Q: What are the two sequences?

A: The target, a bacterial phage integrase family protein, is: MNITTRPLSTEEAVRLIVKSRSPWKEIFFLALYTGLRISDLLDLPYEDCPDMLLISEKKTGKTKPIDFTDLAKGYWNSLYKYGKPREFLFPYRDPSSYRKSIQSHCKKLGIDTYRIAFHSLRKSHAVIAYREGGLLQAKSTMNHSSIRVTEKYIETALKFDCGKVYDKIFLPGTKHILEEK

The starting 70-residue minibinder is: MKILIIIKVSLEEAIRQAKEAAEEYGKPGQEAYIYIERLPGGVIVTRIWLPDSEEERRRALREIRRLRRR

Predicted complex (target, then binder):
């Protein structure tokens, strides 16, 4: 079995985002909120946040719809305003910059960097979705296969509403931490 | 007004998906305003405006004109 990237806990992710400065605050938030791979995030256009993003993931080819709440648009638009005009929303083109940054930010905050990479934020997204809606919903959020159903098909489209969860976690205030049961 | 962005690698797929997205996320009879741009590295970005009023329609058209001038 290969060593695999670990997710950040909800508390670790909140601390990372709240304590980081621009542009890393916005970068980490958008990675967590969207659950997208860094290669897909690098293709996001340099403009105001849309209401919805439809993105075909390079690795799977499947399309992932992502709705942006007013709070999430705030993070996107803050990143859009950061620095000088450029061609893509994310300001650094080399994926290694993102791995280096998450590790250094985590280290500064006392977060164990063992098996941490930028992909850890995508895994944190999946863990949050799992806790809110179970394994089936987590697979749907990550563009994994749905549960196969035999001859009596009842298709239930289960979608995780990321906006409500992240609005709760990141609303203005001093401590908005989703407690694990 | 809803604003959608689609990121795809081919123009034909982007056009098809833009029409499908406008039908899926728009209202019956609603006009969709679509602007497709090729970015560096071959990334095709499709922008869709779904205005709910004449004011929003004019705003969408202003944004398209602004993007075309770049």
């Amino acid at each position: 079995m290969n060593i695999t990237t670990r997710p950040l806990s909800t508390e670790e992710a909140v601390r990372l985002i709240v304590k980081s400065r621009s542009p890393w605050k916005e970068i980490f938030f958008l990675a967590l909120y969207t659950g997208l791979r860094i290669s897909d995030l690098l293709d996001l256009p340099y403009e105001d946040c849309p209401d919805m993003l439809l993105i075909s993931e390079k690795k799977t080819g499947k399309t992932k719809p992502i709705d942006f709440t007013d709070l999430a648009k705030g993070y996107w638009n803050s990143l859009y305003k950061y620095g000088k005009p450029r061609e893509f929303l994310f300001p650094y083109r080399d994926p290694s910059s993102y791995r280096k940054s998450i590790q250094s930010h985590c280290k500064k905050l006392g977060i164990d960097t063992y098996r941490i990479a930028f992909h850890s934020l995508r895994k944190s997204h999946a863990v949050i979705a799992y806790r809110e809606g179970g394994l089936l919903q987590a697979k749907s959020t990550m563009n994994h296969s749905s549960i196969r159903v035999t001859e009596k098909y009842i298709e239930t489209a289960l979608k995780f509403d990321c906006g409500k969860v992240y609005d709760k976690i990141f609303l203005p205030g001093t401590k908005h931490i989703l407690e694990e049961k | 007004m809803k604003i959608l962005i689609i990121i795809k690698v081919s123009l034909e797929e982007a056009i098809r998906q833009a029409k499908e997205a406008a039908e899926e996320y728009g209202k019956p009879g609603q006009e969709a305003y679509i602007y497709i741009e090729r970015l560096p590295g071959g990334v095709i970005v499709t922008r869709i405006w779904l205005p709910d009023s004449e004011e929003e329609r004019r705003r969408a058209l202003r944004e398209i004109r602004r993007l075309r001038r770049r």

Q: Where does the binder sit?

A: Its first strand pairs with the target strand around M52 to S56. Binder I5 and I7 lie against target side chains, including P45, L53 and I55, while the binder's other strands reach target D43, E47, E87 and F88. All structures and outcomes here come from computational prediction, not measurement. Each round modifies the baseline, the best design so far.

Q: Where does the I7V, L39Q variant land relative to the baseline?

A: Below it, as predicted. The pose shifts, and the shorter V7 keeps target I55 but loses D43, L44 and L53. Polar Q39 gives up the leucine's contact with target F88. Either loss could be responsible.

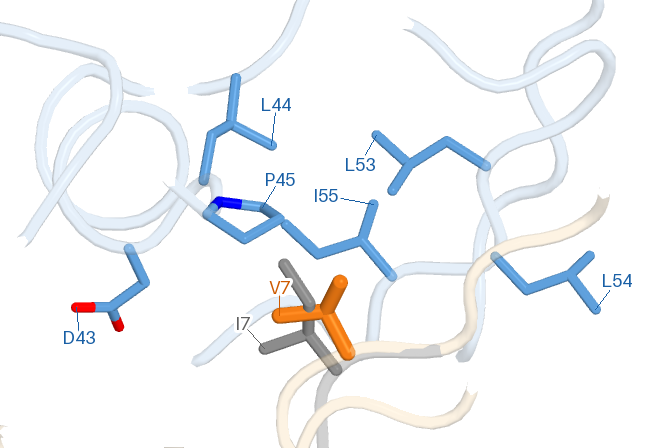
I7V beside target L44, L53 and I55, with the old side chain gray, the new one orange and target residues blue. In every panel, a dashed line is a polar contact in that particular model; a bond that most other predictions lack is treated as absent in the text.

Q: Would I7W with K8E make a stronger or weaker binder?

A: Much weaker in the prediction, which finds no reliable placement. Tryptophan may be too bulky for the isoleucine's space against target L53 and I55. Glutamate reverses the charge of a lysine that hydrogen-bonds to target S56 and T63.

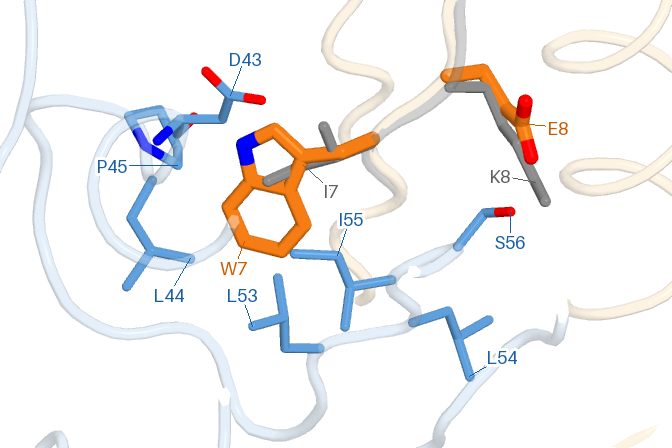
I7W and K8E laid onto the earlier pose, near target L53, I55 and S56.

Q: Tighter or looser binding after V43K and V45Q?

A: Far looser, by prediction, and the binding position becomes uncertain. These third-strand valines rest on target D43 and P45. Longer, polar side chains probably fit that close contact poorly, even with an aspartate available to the lysine.

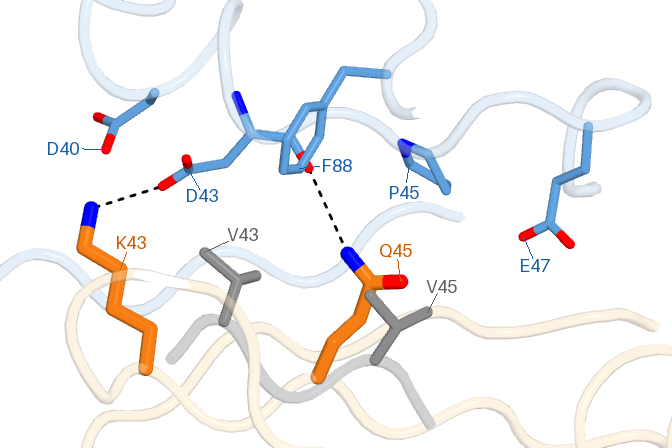
V43K and V45Q with target D43, P45 and F88.

Q: How do you rate I7V with Y25N?

A: Most likely beneficial, and this becomes the baseline. In a shifted pose, V7 touches target D43 and I55 and adds backbone pairing with S56. N25, on the first helix, still meets target M52, and binder P40 gains target F88. I7V also appeared in a losing pair, so its own effect is unclear.

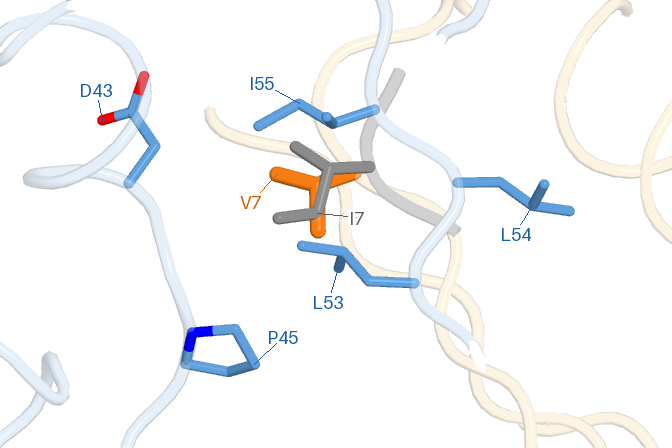
I7V near target D43 and I55, with the old binder laid onto the new pose.

Q: Where do K8R and R69Q leave the design?

A: On par in the prediction, so the baseline stays. Loop residue K8 now forms salt bridges with target D40 and D43. Arginine keeps both in a different pose and adds hydrogen bonds to target S39 and S56, but sits near positive K58, which may offset them. Position 69 has no stable contact either way.

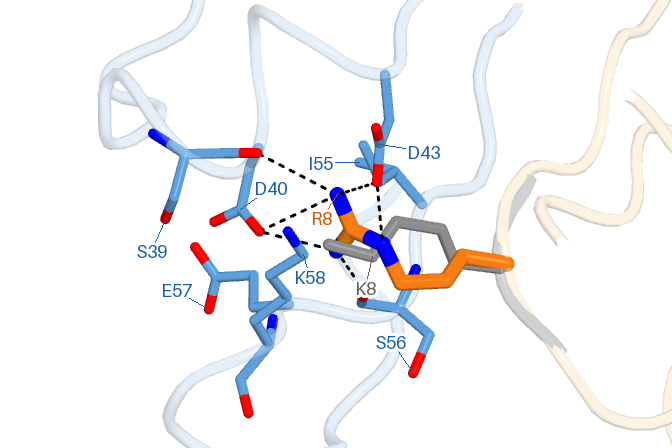
K8R near target D40, D43 and K58, with the old binder laid onto the new pose.

Q: Stronger or weaker with L4P and Q30K?

A: Predicted to be much weaker, with no dependable complex. L4 lies on target M52, within the pairing strand. Proline lacks an amide hydrogen and constrains the backbone, making it a likelier cause than the loop substitution at 30, which was outside the interface.

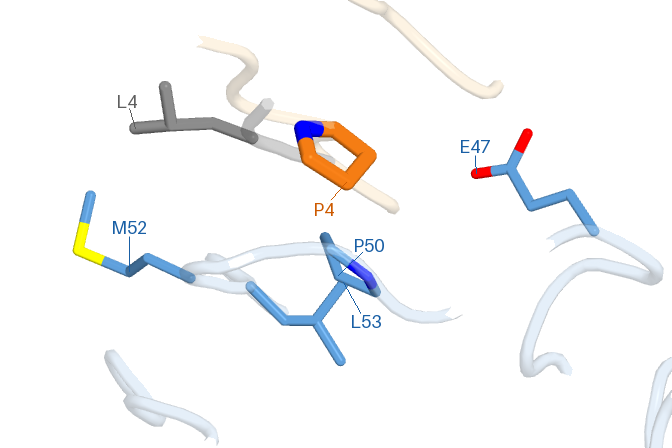
L4P beside target P50, M52 and L53.

Q: Tighter or looser after L4I and I15E?

A: Tighter, as modelled, and both substitutions carry forward. The pose shifts, and I4 reaches target L54 as well as M52. Beta-branched isoleucine suits a strand, which may help. Helix position 15 makes no lasting target contact, though an indirect contribution is possible.

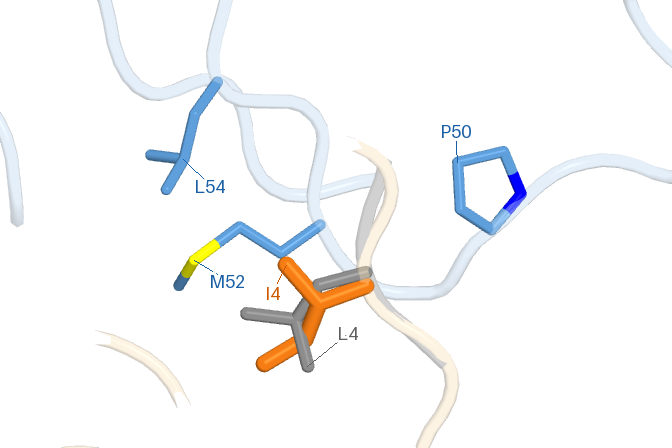
L4I against target M52 and L54.

Q: What is your rating of I6K with V7I?

A: Most likely harmful. In a different pose, K6 takes over the backbone pairing with target L54 and S56 and forms salt bridges with D40 and D43. The hydrophobic contact of I6 with target L54 disappears, and I7 touches only S56. The new charge pairs apparently do not compensate.

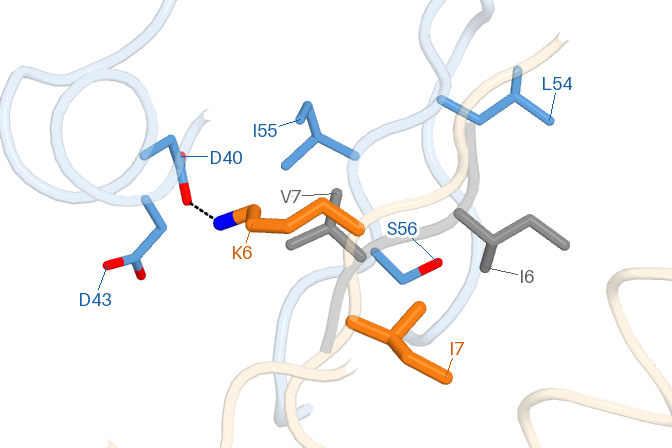
I6K and V7I near target D40, D43 and S56, with the old binder laid onto the new pose.

Q: Where does Q17L with A21W land?

A: Below the baseline, in the prediction. These first-helix positions only graze target T63 and L54. L17 makes no persistent contact, and W21 merely brushes target M52. The pose shifts, separating binder K2 from target D51 and binder N25 from target M52, so the added bulk may displace the binder.

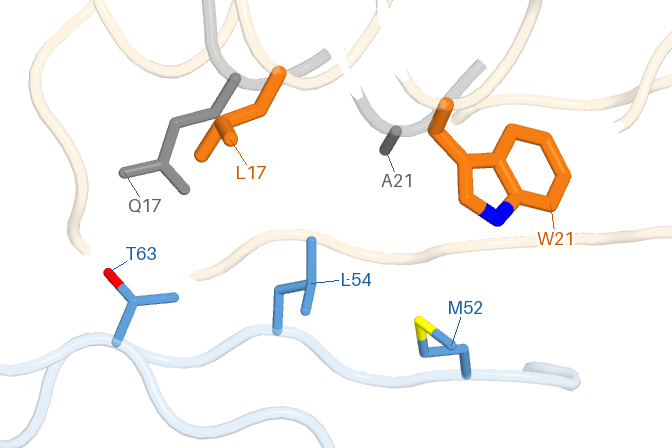
Q17L and A21W with target M52, L54 and T63.

Q: Stronger or weaker with V7S and N25Y?

A: Much stronger, by prediction, giving a new baseline. S7 gives up the valine's contacts and only skims target S56, while the restored Y25 lies on target M52. The strand pairing has slipped by one residue. Binder I4 now occupies the patch of target P45, E47, P50 and L53 that I5 originally held, and I6 pairs with target L54 and S56. This new register plausibly explains the gain, though neither substitution is tested alone.

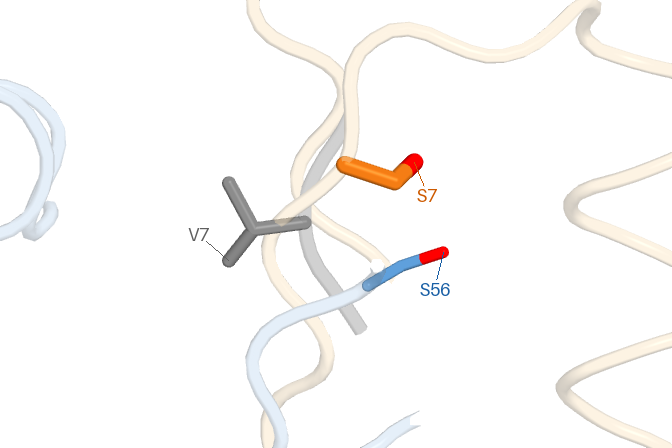
V7S near target S56, with the old binder laid onto the new pose.

Q: Tighter or looser after Q17Y and P40R?

A: Neither, as computed, so they are not kept. R40, on the second strand, still touches target E87 and F88 and adds a salt bridge to E87, but approaches positive R93. Y17 loses the glutamine's hydrogen bond to target S56. Gains and losses may cancel.

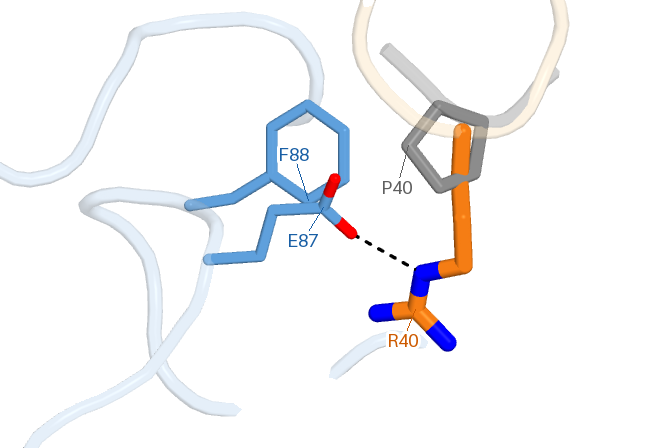
P40R beside target E87 and F88.

Q: How would you rate I3M with I4D?

A: Harmful, most likely. M3 adds target L54 to its M52 contact. D4 preserves the backbone pairing but loses target P45, E47 and L53, retaining only P50. A carboxylate probably suits this largely nonpolar patch poorly, especially near a glutamate.

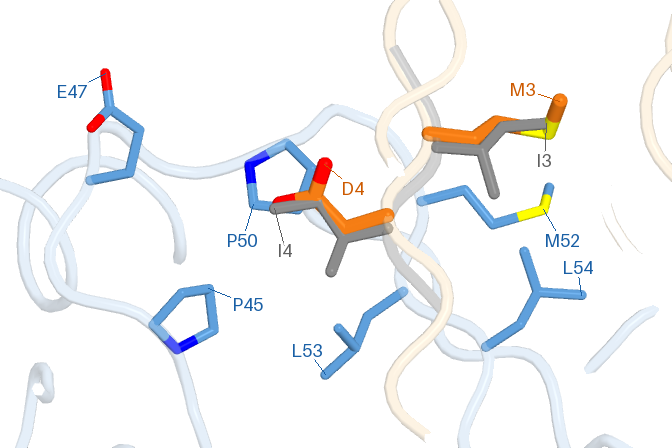
I3M and I4D with target P45, E47, P50, M52 and L53.

Q: Where do I4P and L39R land?

A: Far below the baseline, as predicted. P4 loses target P45 and E47, and both it and binder K2 lose backbone bonds to target M52. R39 keeps target F88 and gains a salt bridge with E87, so the damaged strand pairing seems the likelier cause.

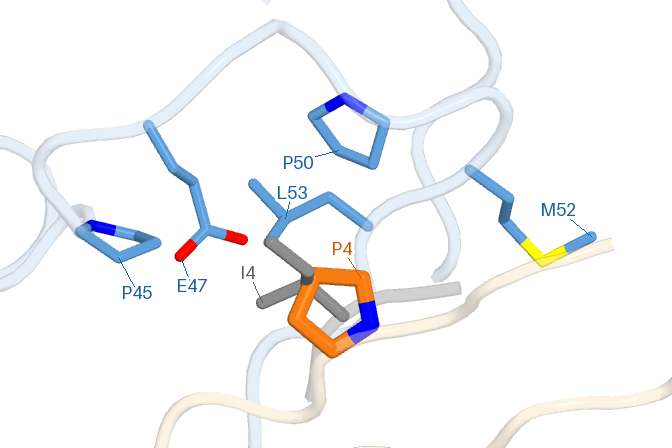
I4P with target P45, P50, M52 and L53.

Q: Stronger or weaker with Y25I and R47Y?

A: Comparable in the prediction, and the baseline stands. I25 barely reaches target M52. Y47 still touches target E47 but cannot form the arginine's salt bridge. Binder K2 also loses its bridge to that glutamate, while binder R66 gains one, perhaps compensating.

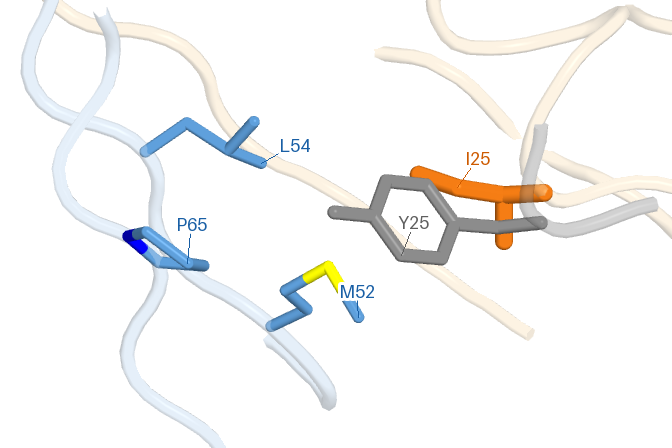
Y25I near target M52, L54 and P65.

Q: Tighter or looser after I4V and P40Q?

A: Neither, really, as modelled, so neither is adopted. In a shifted pose, V4 loses target P45 and E47 but keeps P50, L53 and the backbone pairing. Q40 retains target E87 and F88. A smaller branched hydrophobe seems adequate at position 4.

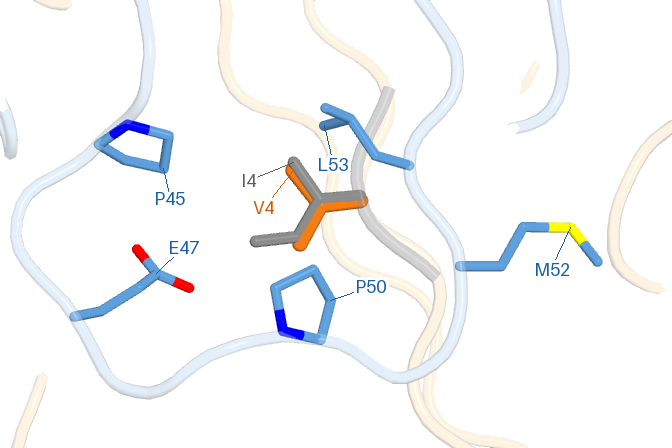
I4V with target P45, P50 and L53.

Q: Which design is best overall?

A: The one from the V7S, N25Y round, which differs from the start by L4I, I7S and I15E. It is predicted to bind far better, with a confidently modelled interface: MKIIIISKVSLEEAERQAKEAAEEYGKPGQEAYIYIERLPGGVIVTRIWLPDSEEERRRALREIRRLRRR

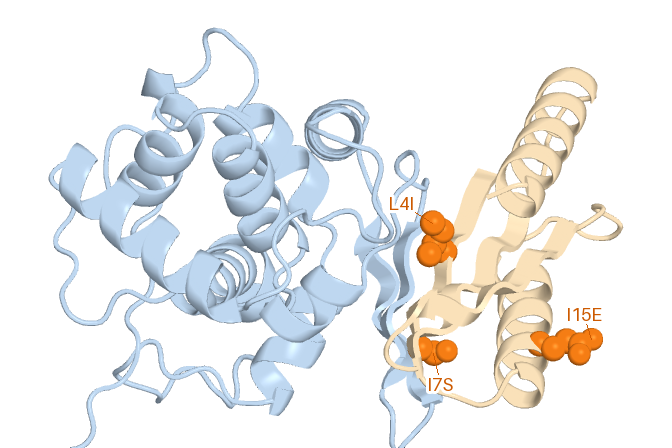
The final complex, target pale blue and binder pale orange, with side chains that differ from the start as orange spheres.

Q: What does this target want from a binder?

A: The predictions favor an unbroken strand, with binder positions 2, 4 and 6 pairing along target D51 to S56. Position 4 does best with isoleucine or valine against target P50 and L53. Binder I6 covers target P45 and I55, while I3 and I5 cover target M52 and L54. In this register, a small serine suffices at 7.

Around that strand, the best design has valines at 43 and 45, leucine at 39 against target F88, and positive side chains near target E47. Positions 25, 40 and 47 appear more tolerant.

With the caveat that substitutions come in pairs, the predictions disfavor proline or aspartate at 4, lysine at 6, tryptophan at 7 or 21, and long polar residues at 43 and 45. Added salt bridges do not appear to make up for lost strand pairing or hydrophobic contact.